User: The target is a signal transduction histidine kinase dimerisation/phosphoacceptor domain-containing protein from Catenuloplanes.

Target sequence: MADPQPTPGHPEREAPGGHPAPGLAAEVRQGTHDLANLLGIAANYLQFLEEDLDGVAGADEARGHLERISAAVDRATEVTRRLATAAVTPS

Starting minibinder: DEERLRRLIFRLARRAYRILRQAREALEDLLPRMRRRGGRDSRRIARKIEKIIKLIGEALEILEKLIDRLA

The predicted pose of the binder on its target:
């Protein structure tokens, strides 16, 4: 039989960035903000890569792959916007 | 309500995770092809691809934490 046991000690010390720890809604908002920033930077790099490959001989297959990858990052960015909206419980 | 919102956020995070995993896999497949082309321009492009892979990896880590928190 497994009884609950006291668990002294326990929680590690607080995270370095907070004391007390932020609530779930704040964690979701911070995570979605960081995610949107990372995806924006990735999208910029993909745009620069597509421009770098523009007109390069023999690069048609790579350009096609990058276009599809860029479209996927754009879709993930849109999902991230929906996450951010849901996290603030709008209208 | 709060439970519906939590489930929506969970589903959206998992969707973004799947999309970004697929994007990272495609970049990881492309990277050795660019390296095999050789030359200055191909190496510069390969380094940019490596940077994007790293950024997507960081984004995937954030999504993993959100998914675990919301599960």
């Amino acid at each position: 039989m497994a009884d609950p046991q006291p668990t002294p000690g326990h929680p590690e010390r607080e995270a370095p960035g907070g004391h007390p720890a932020p609530g779930l809604a704040a964690e979701v908002r911070q995570g979605t903000h960081d995610l949107a920033n990372l995806l924006g930077i990735a999208a910029n790099y993909l745009q620069f890569l597509e421009e770098d490959l523009d007109g390069v001989a023999g690069a048609d297959e790579a350009r096609g792959h990058l276009e599809r990858i860029s479209a996927a990052v754009d879709r993930a960015t849109e999902v991230t916007r929906r996450l951010a909206t849901a996290a603030v419980t709008p209208s | 309500d709060e439970e519906r919102l939590r489930r929506l956020i969970f589903r959206l995070a998992r969707r973004a995770y799947r999309i970004l995993r697929q994007a990272r896999e495609a970049l990881e497949d492309l990277l050795p092809r660019m390296r095999r082309r050789g030359g200055r321009d191909s190496r510069r492009i390969a380094r940019k691809i490596e940077k994007i892979i790293k950024l997507i990896g960081e984004a995937l880590e954030i999504l993993e934490k959100l998914i675990d928190r919301l599960a």

Expert: Every structure described here, and every gain, loss or lack of change, is a computational estimate rather than a measurement.

User: What does I52F+A59V+L70H do to the starting binder?

Expert: It is predicted to bind much worse. All three mutations lie in helix 2. I52 rests against target Y45, L46 and L49, whereas F52 keeps L46 and turns toward target A42 and I69. V59 presses more closely on target L35 and L38 than alanine does, and H70 loosens the contact with target L24. Crowding is plausible, but no single mutation can be blamed.

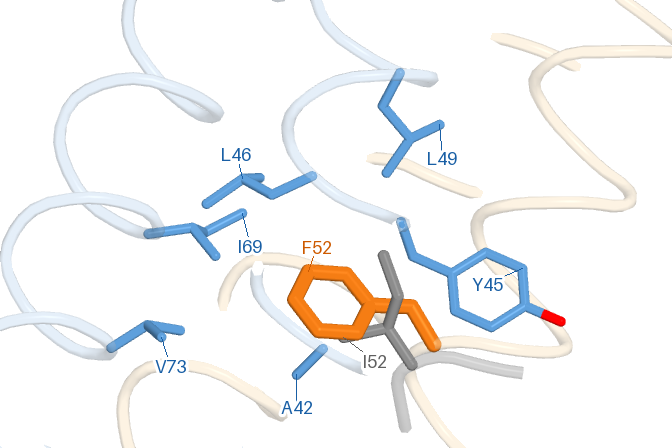
Binder I52F among target A42, Y45, L46, L49 and I69, with the old side chain gray, the new one orange and target residues blue. Each close-up shows one of several predicted models, with close polar atoms joined by dashes; the text goes by what most predictions agree on, which may be fewer bonds.

User: How does L8A+L30F+R69S compare with the start?

Expert: It ranks far lower. In the start, binder L8 grazes target A86, L30 sits against target A62 and L66, and R69 forms a salt bridge with target E27. The variant cannot be placed reliably on the target, so there are no new contacts to explain the drop.

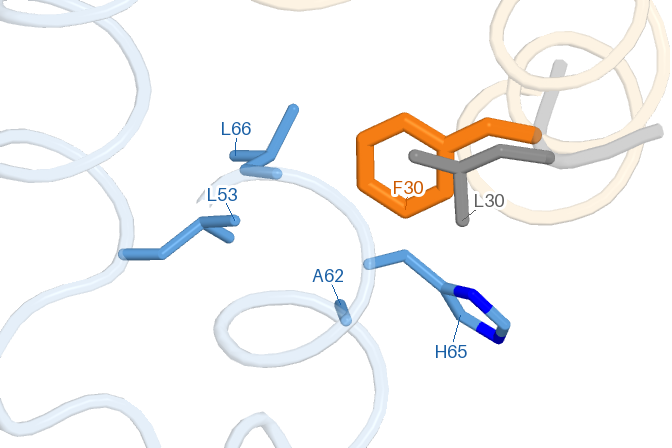
Binder L30F with target L53, A62, H65 and L66.

User: What about I62E alone?

Expert: This is expected to be a much weaker binder. I62, in helix 2, lies against target G31 and D34. Glutamate reaches target L35 but brings a negative charge close to D34. Repulsion and the cost of partly burying a carboxylate are the likely reasons.

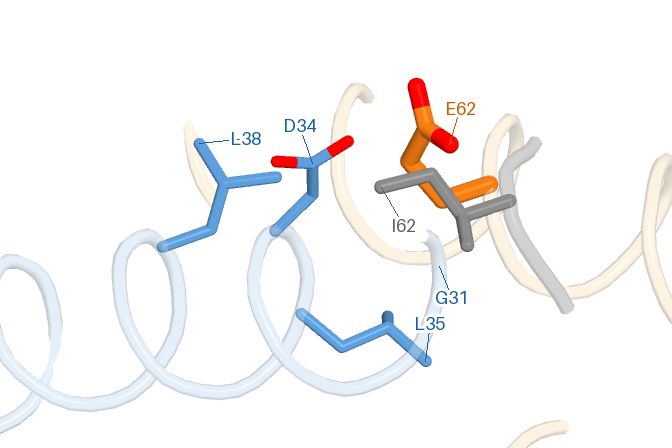
Binder I62E near target G31, D34, L35 and L38.

User: And L66I?

Expert: The mutation is predicted to be neutral, so the start remains the current lead. Binder L66, late in helix 2, leans on target V28, while isoleucine only brushes target V28, G31 and T32. Binder I62 picks up target L35, which may offset the looser fit.

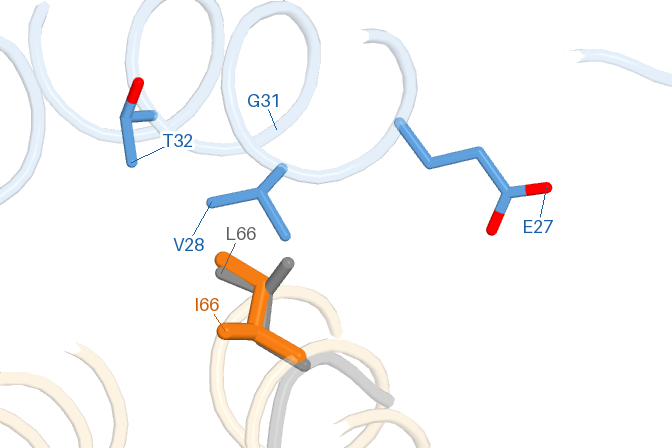
Binder L66I beside target E27, V28, G31 and T32.

User: What happens with I45L?

Expert: It ranks about the same and is not kept. Early in helix 2, I45 touches target L49 and L53; leucine keeps L49 and trades L53 for target D52. Binder R37 loses a hydrogen bond to the backbone of target A57, and binder L55 loses target Y45, apparently at little net cost.

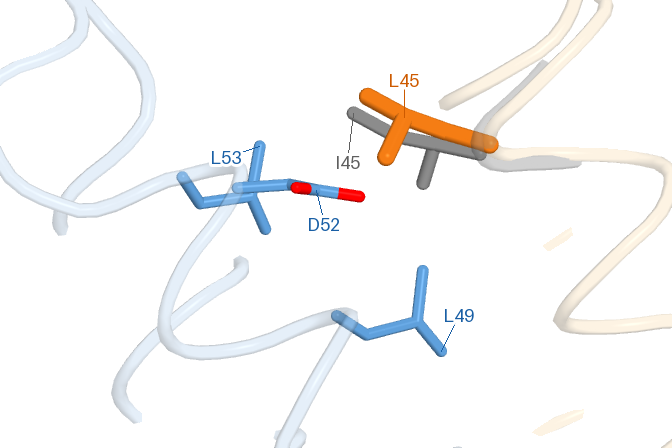
Binder I45L with target L49, D52 and L53.

User: How does L27I fare?

Expert: It is predicted to be harmless, with no gain to carry forward. Both isomers reach from helix 1 to target I69, suggesting that either shape supplies enough hydrophobic surface there.

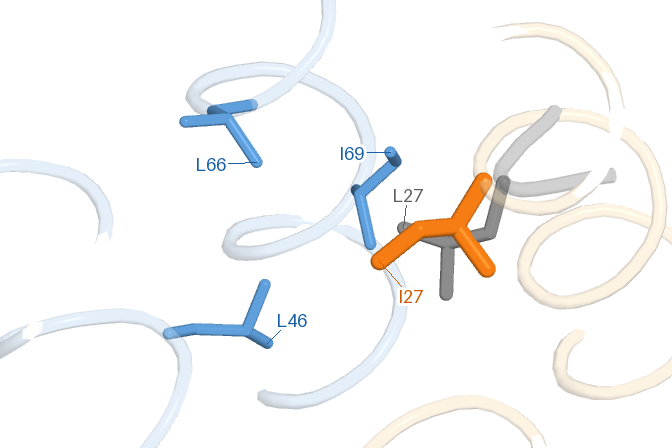
Binder L27I near target L46, L66 and I69.

User: What is the effect of E58Q?

Expert: It is predicted to be deleterious. Glutamate and glutamine both lie against target L38 from helix 2. The mutation removes a charge while keeping nearly the same shape, and the contacts do not explain the loss.

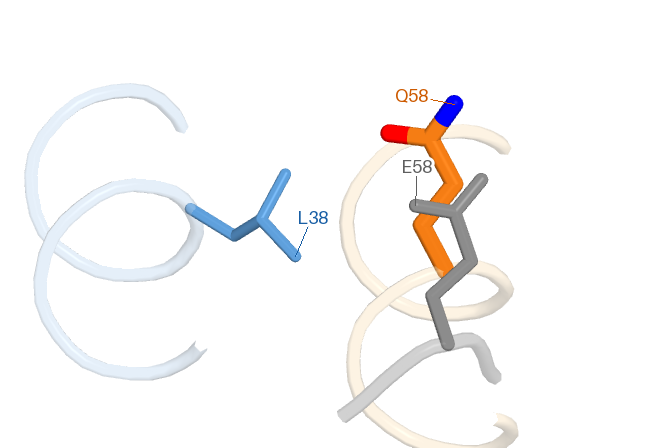
Binder E58Q beside target L38.

User: And L70A?

Expert: This is predicted to bind better and becomes the current lead. At the end of helix 2, alanine still touches target L24, as leucine does. Binder I9 now also reaches L24, and binder I62 gains target L35. A smaller side chain may let this end of the binder settle more closely on the target.

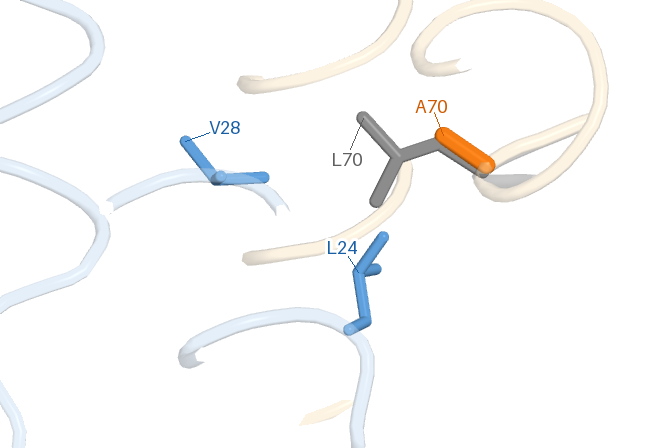
Binder L70A with target L24 and V28.

User: With L70A in place, what does L30K do?

Expert: It is predicted to be neutral and is not adopted. L30, in helix 1, contacts target A62 and L66, while lysine lies along target H65. Binder K48 gains target F48, but binder I45 and L55 lose target L53 and Y45, respectively. Lysine's long hydrocarbon stem may partly stand in for leucine.

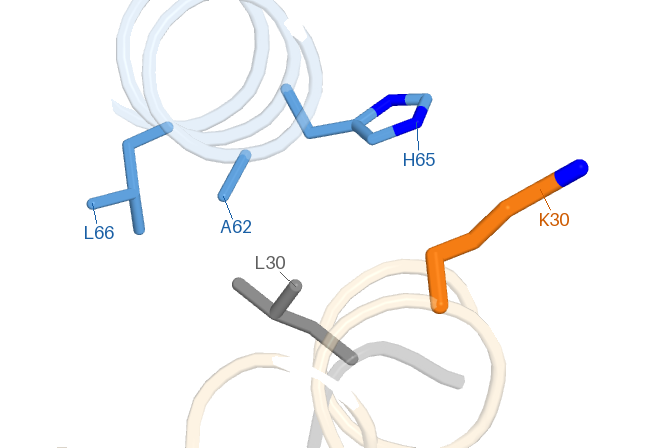
Binder L30K near target A62, H65 and L66.

User: What about the trial of K51F+E58F+A59F?

Expert: It ranks far lower than the current lead. Along helix 2, F51 keeps lysine's contact with target Y45, while F58 has less hold on target L38 than glutamate. A59 only grazes target L35, L38 and L39, but F59 presses on all three and on A42. Meanwhile binder L20, L55 and I62 lose target L39, Y45 and D34, respectively. The added rings may displace existing packing, though their effects cannot be separated.

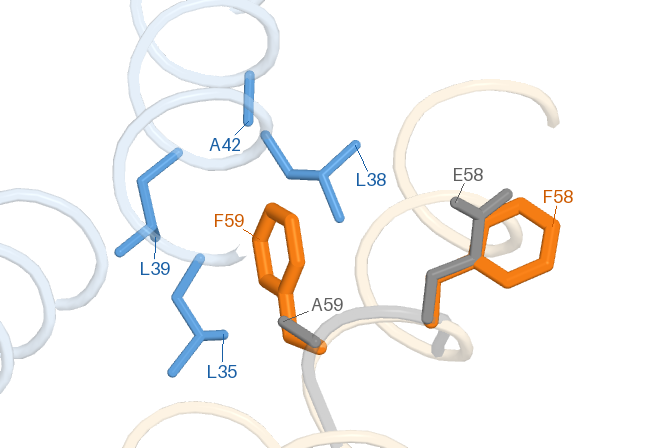
Binder A59F+E58F with target L35, L38, L39 and A42.

User: How does L8Y+L66M+A70P turn out?

Expert: The combination is predicted to be very harmful. Y8 retains the helix 1 contact with target A86. In helix 2, binder position 66 moves from target V28 to G31 and T32, and P70 gives up target L24 without finding a steady partner. Binder R69 and K48 also lose their packing on target E27 and Y45, respectively. Proline lacks a backbone amide hydrogen and could disturb the helix end, but this trial does not isolate it.

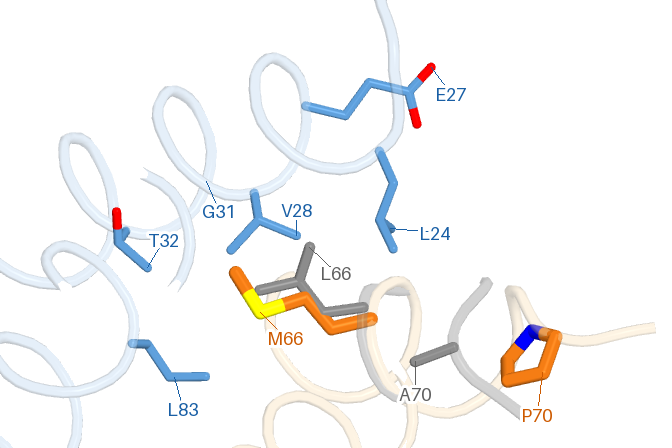
Binder L66M+A70P near target L24, E27, V28, G31 and T32.

User: And L12K+A23V+I52L?

Expert: It is expected to be a weaker binder. In helix 1, L12 covers target V79, R82 and L83; lysine loses L83 and puts a positive charge near R82. V23 packs against target I69 and V73, where alanine only skims I69 and A72. Binder L52 exchanges target L49 for A42, which binder L55 loses. Charge repulsion is one possible cause among these changes.

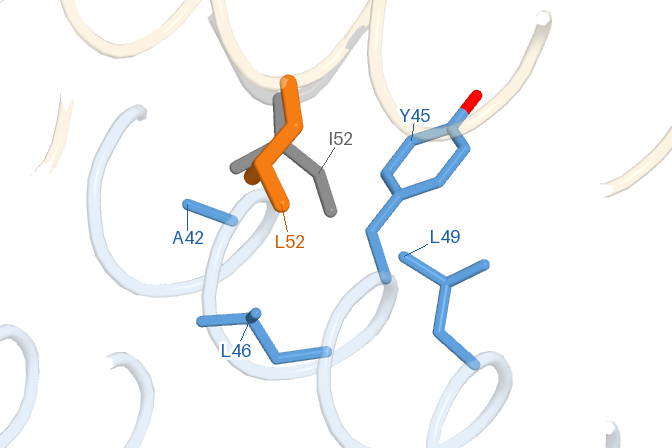
Binder I52L with target A42, Y45, L46 and L49.

User: What does I56H do?

Expert: It is predicted to bind worse. I56, midway along helix 2, makes only glancing contact with target V73, and histidine adds an equally faint touch on target A42. These contacts explain little, though a polar ring may suit this hydrophobic neighbourhood poorly.

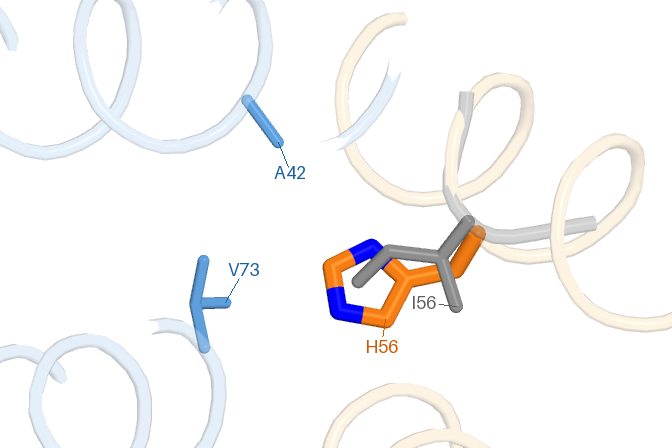
Binder I56H beside target A42 and V73.

User: And I56Y at the same position?

Expert: It also ranks lower than the current lead. Tyrosine reaches further than isoleucine, engaging target L39, A42 and V73. Binder I19 takes over target A76 from binder L20, and binder L30 loses target L66. Both rings tried here rank lower, suggesting that an aliphatic side chain fits better even though it touches less of the target.

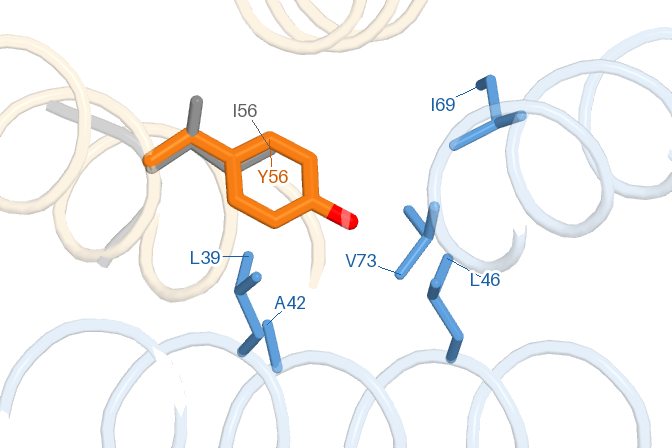
Binder I56Y among target L39, A42, L46, I69 and V73.

User: What comes of R15W+I19D+L55F?

Expert: Together they are predicted to be neutral, leaving the current lead unchanged. In helix 1, R15 touches target V79 but sits near the like charge of target R82; tryptophan has no steady contact. D19 swaps isoleucine's packing on target A72 for a salt bridge with target R75. In helix 2, F55 keeps target I41 and Y45 but loses A42. Gains and losses may cancel.

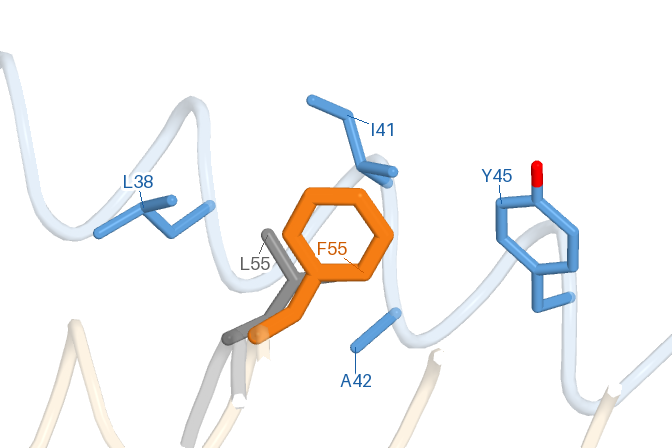
Binder L55F near target L38, I41, A42 and Y45.

User: How about E2A+I52V+E58A?

Expert: This is expected to be a stronger binder and becomes the current lead, with L70A retained. Position 2, at the start of helix 1, has no steady target contact before or after. V52 keeps target Y45 and L46 while releasing L49, and A58 still touches target L38. With no contact gained, the reason is unclear. Smaller side chains may ease the fit, or removing two negative charges may help against this acidic target, although E58Q suggests that losing a charge is not enough. No single mutation can be credited.

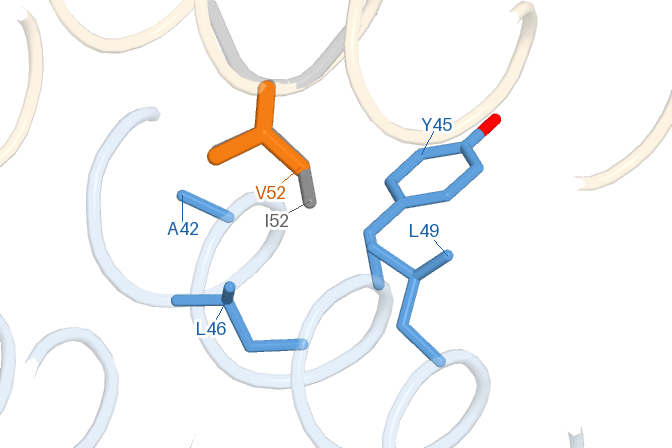
Binder I52V with target A42, Y45, L46 and L49.

User: On that background, what does A13V do?

Expert: It is predicted to be harmless but is not kept. In helix 1, valine firms up alanine's faint contact with target L83, and binder L66 gains target E27. There seems to be room for the extra bulk, without a clear reward.

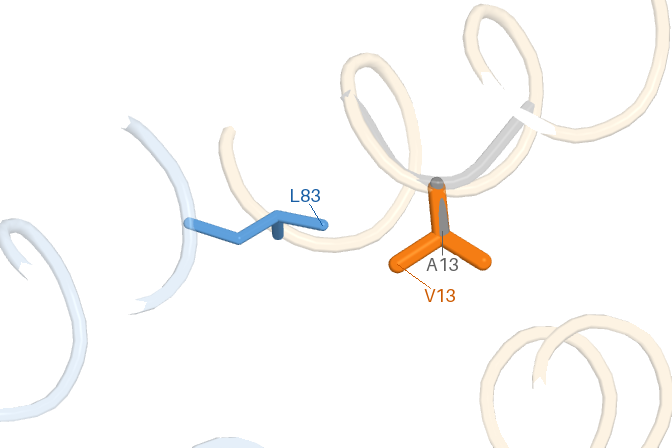
Binder A13V beside target L83.

User: And R33N+R37K+A59F?

Expert: It is predicted to bind much worse. Near the end of helix 1, N33 loses arginine's salt bridge with target E61 and hydrogen bond to target H65. K37 rests on target V56 instead of bonding to the backbone of target A57. F59 again presses into target L35, L38, L39 and A42, while binder L20 loses target L39 and V73. Lost polar anchors and crowding could both contribute.

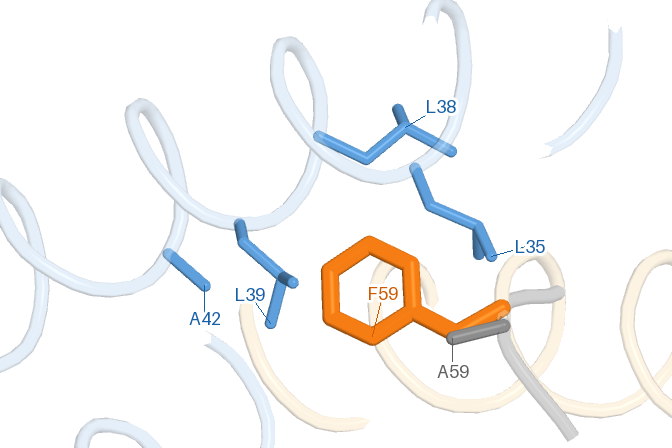
Binder A59F among target L35, L38, L39 and A42.

User: Which design is best overall?

Expert: The one carrying E2A+I52V+E58A+L70A. It ranks far higher than the start, and its interface is predicted with confidence.

Final sequence: DAERLRRLIFRLARRAYRILRQAREALEDLLPRMRRRGGRDSRRIARKIEKVIKLIGAALEILEKLIDRAA

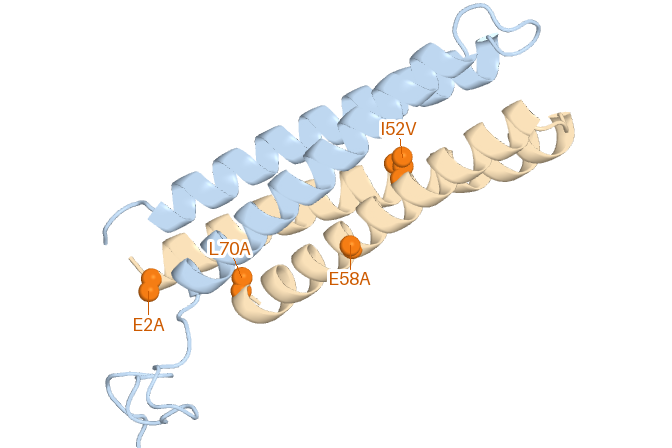
The whole final complex, with the target pale blue, the binder pale orange and side chains that differ from the start as orange spheres.

User: What does this target want from a binder?

Expert: The predictions favor two helices presenting a long, mostly aliphatic face. On helix 1, binder I9, L12 and A16 together cover target L24, V28, V79 and L83. Binder L20 meets target L39, V73 and A76, and binder A26 and L27 meet target I69. On helix 2, binder I45, V52 and L55 cover the target stretch from I41 to L53, while binder I62, L63 and L66 cover target V28 to L35. Leucine and isoleucine appear interchangeable at binder positions 27, 45 and 66, and position 30 tolerates lysine.

Around that face, the favored design pairs binder R33, K48 and R69 with target E61, D52 and E27, respectively, and binder R37 bonds to the target backbone. None of these side chains is mutated alone, so their individual worth is uncertain.

The predicted gains come with smaller side chains: alanine at binder position 70 and, as a group, valine at 52 with alanines at 2 and 58. The predictions favor keeping isoleucine at 56 and 62, avoiding rings at the former and a negative charge near target D34 at the latter. Less certainly, because these mutations come only in combinations, they disfavor enlarging binder A59, phenylalanine at 52, lysine at 12 and proline at 70.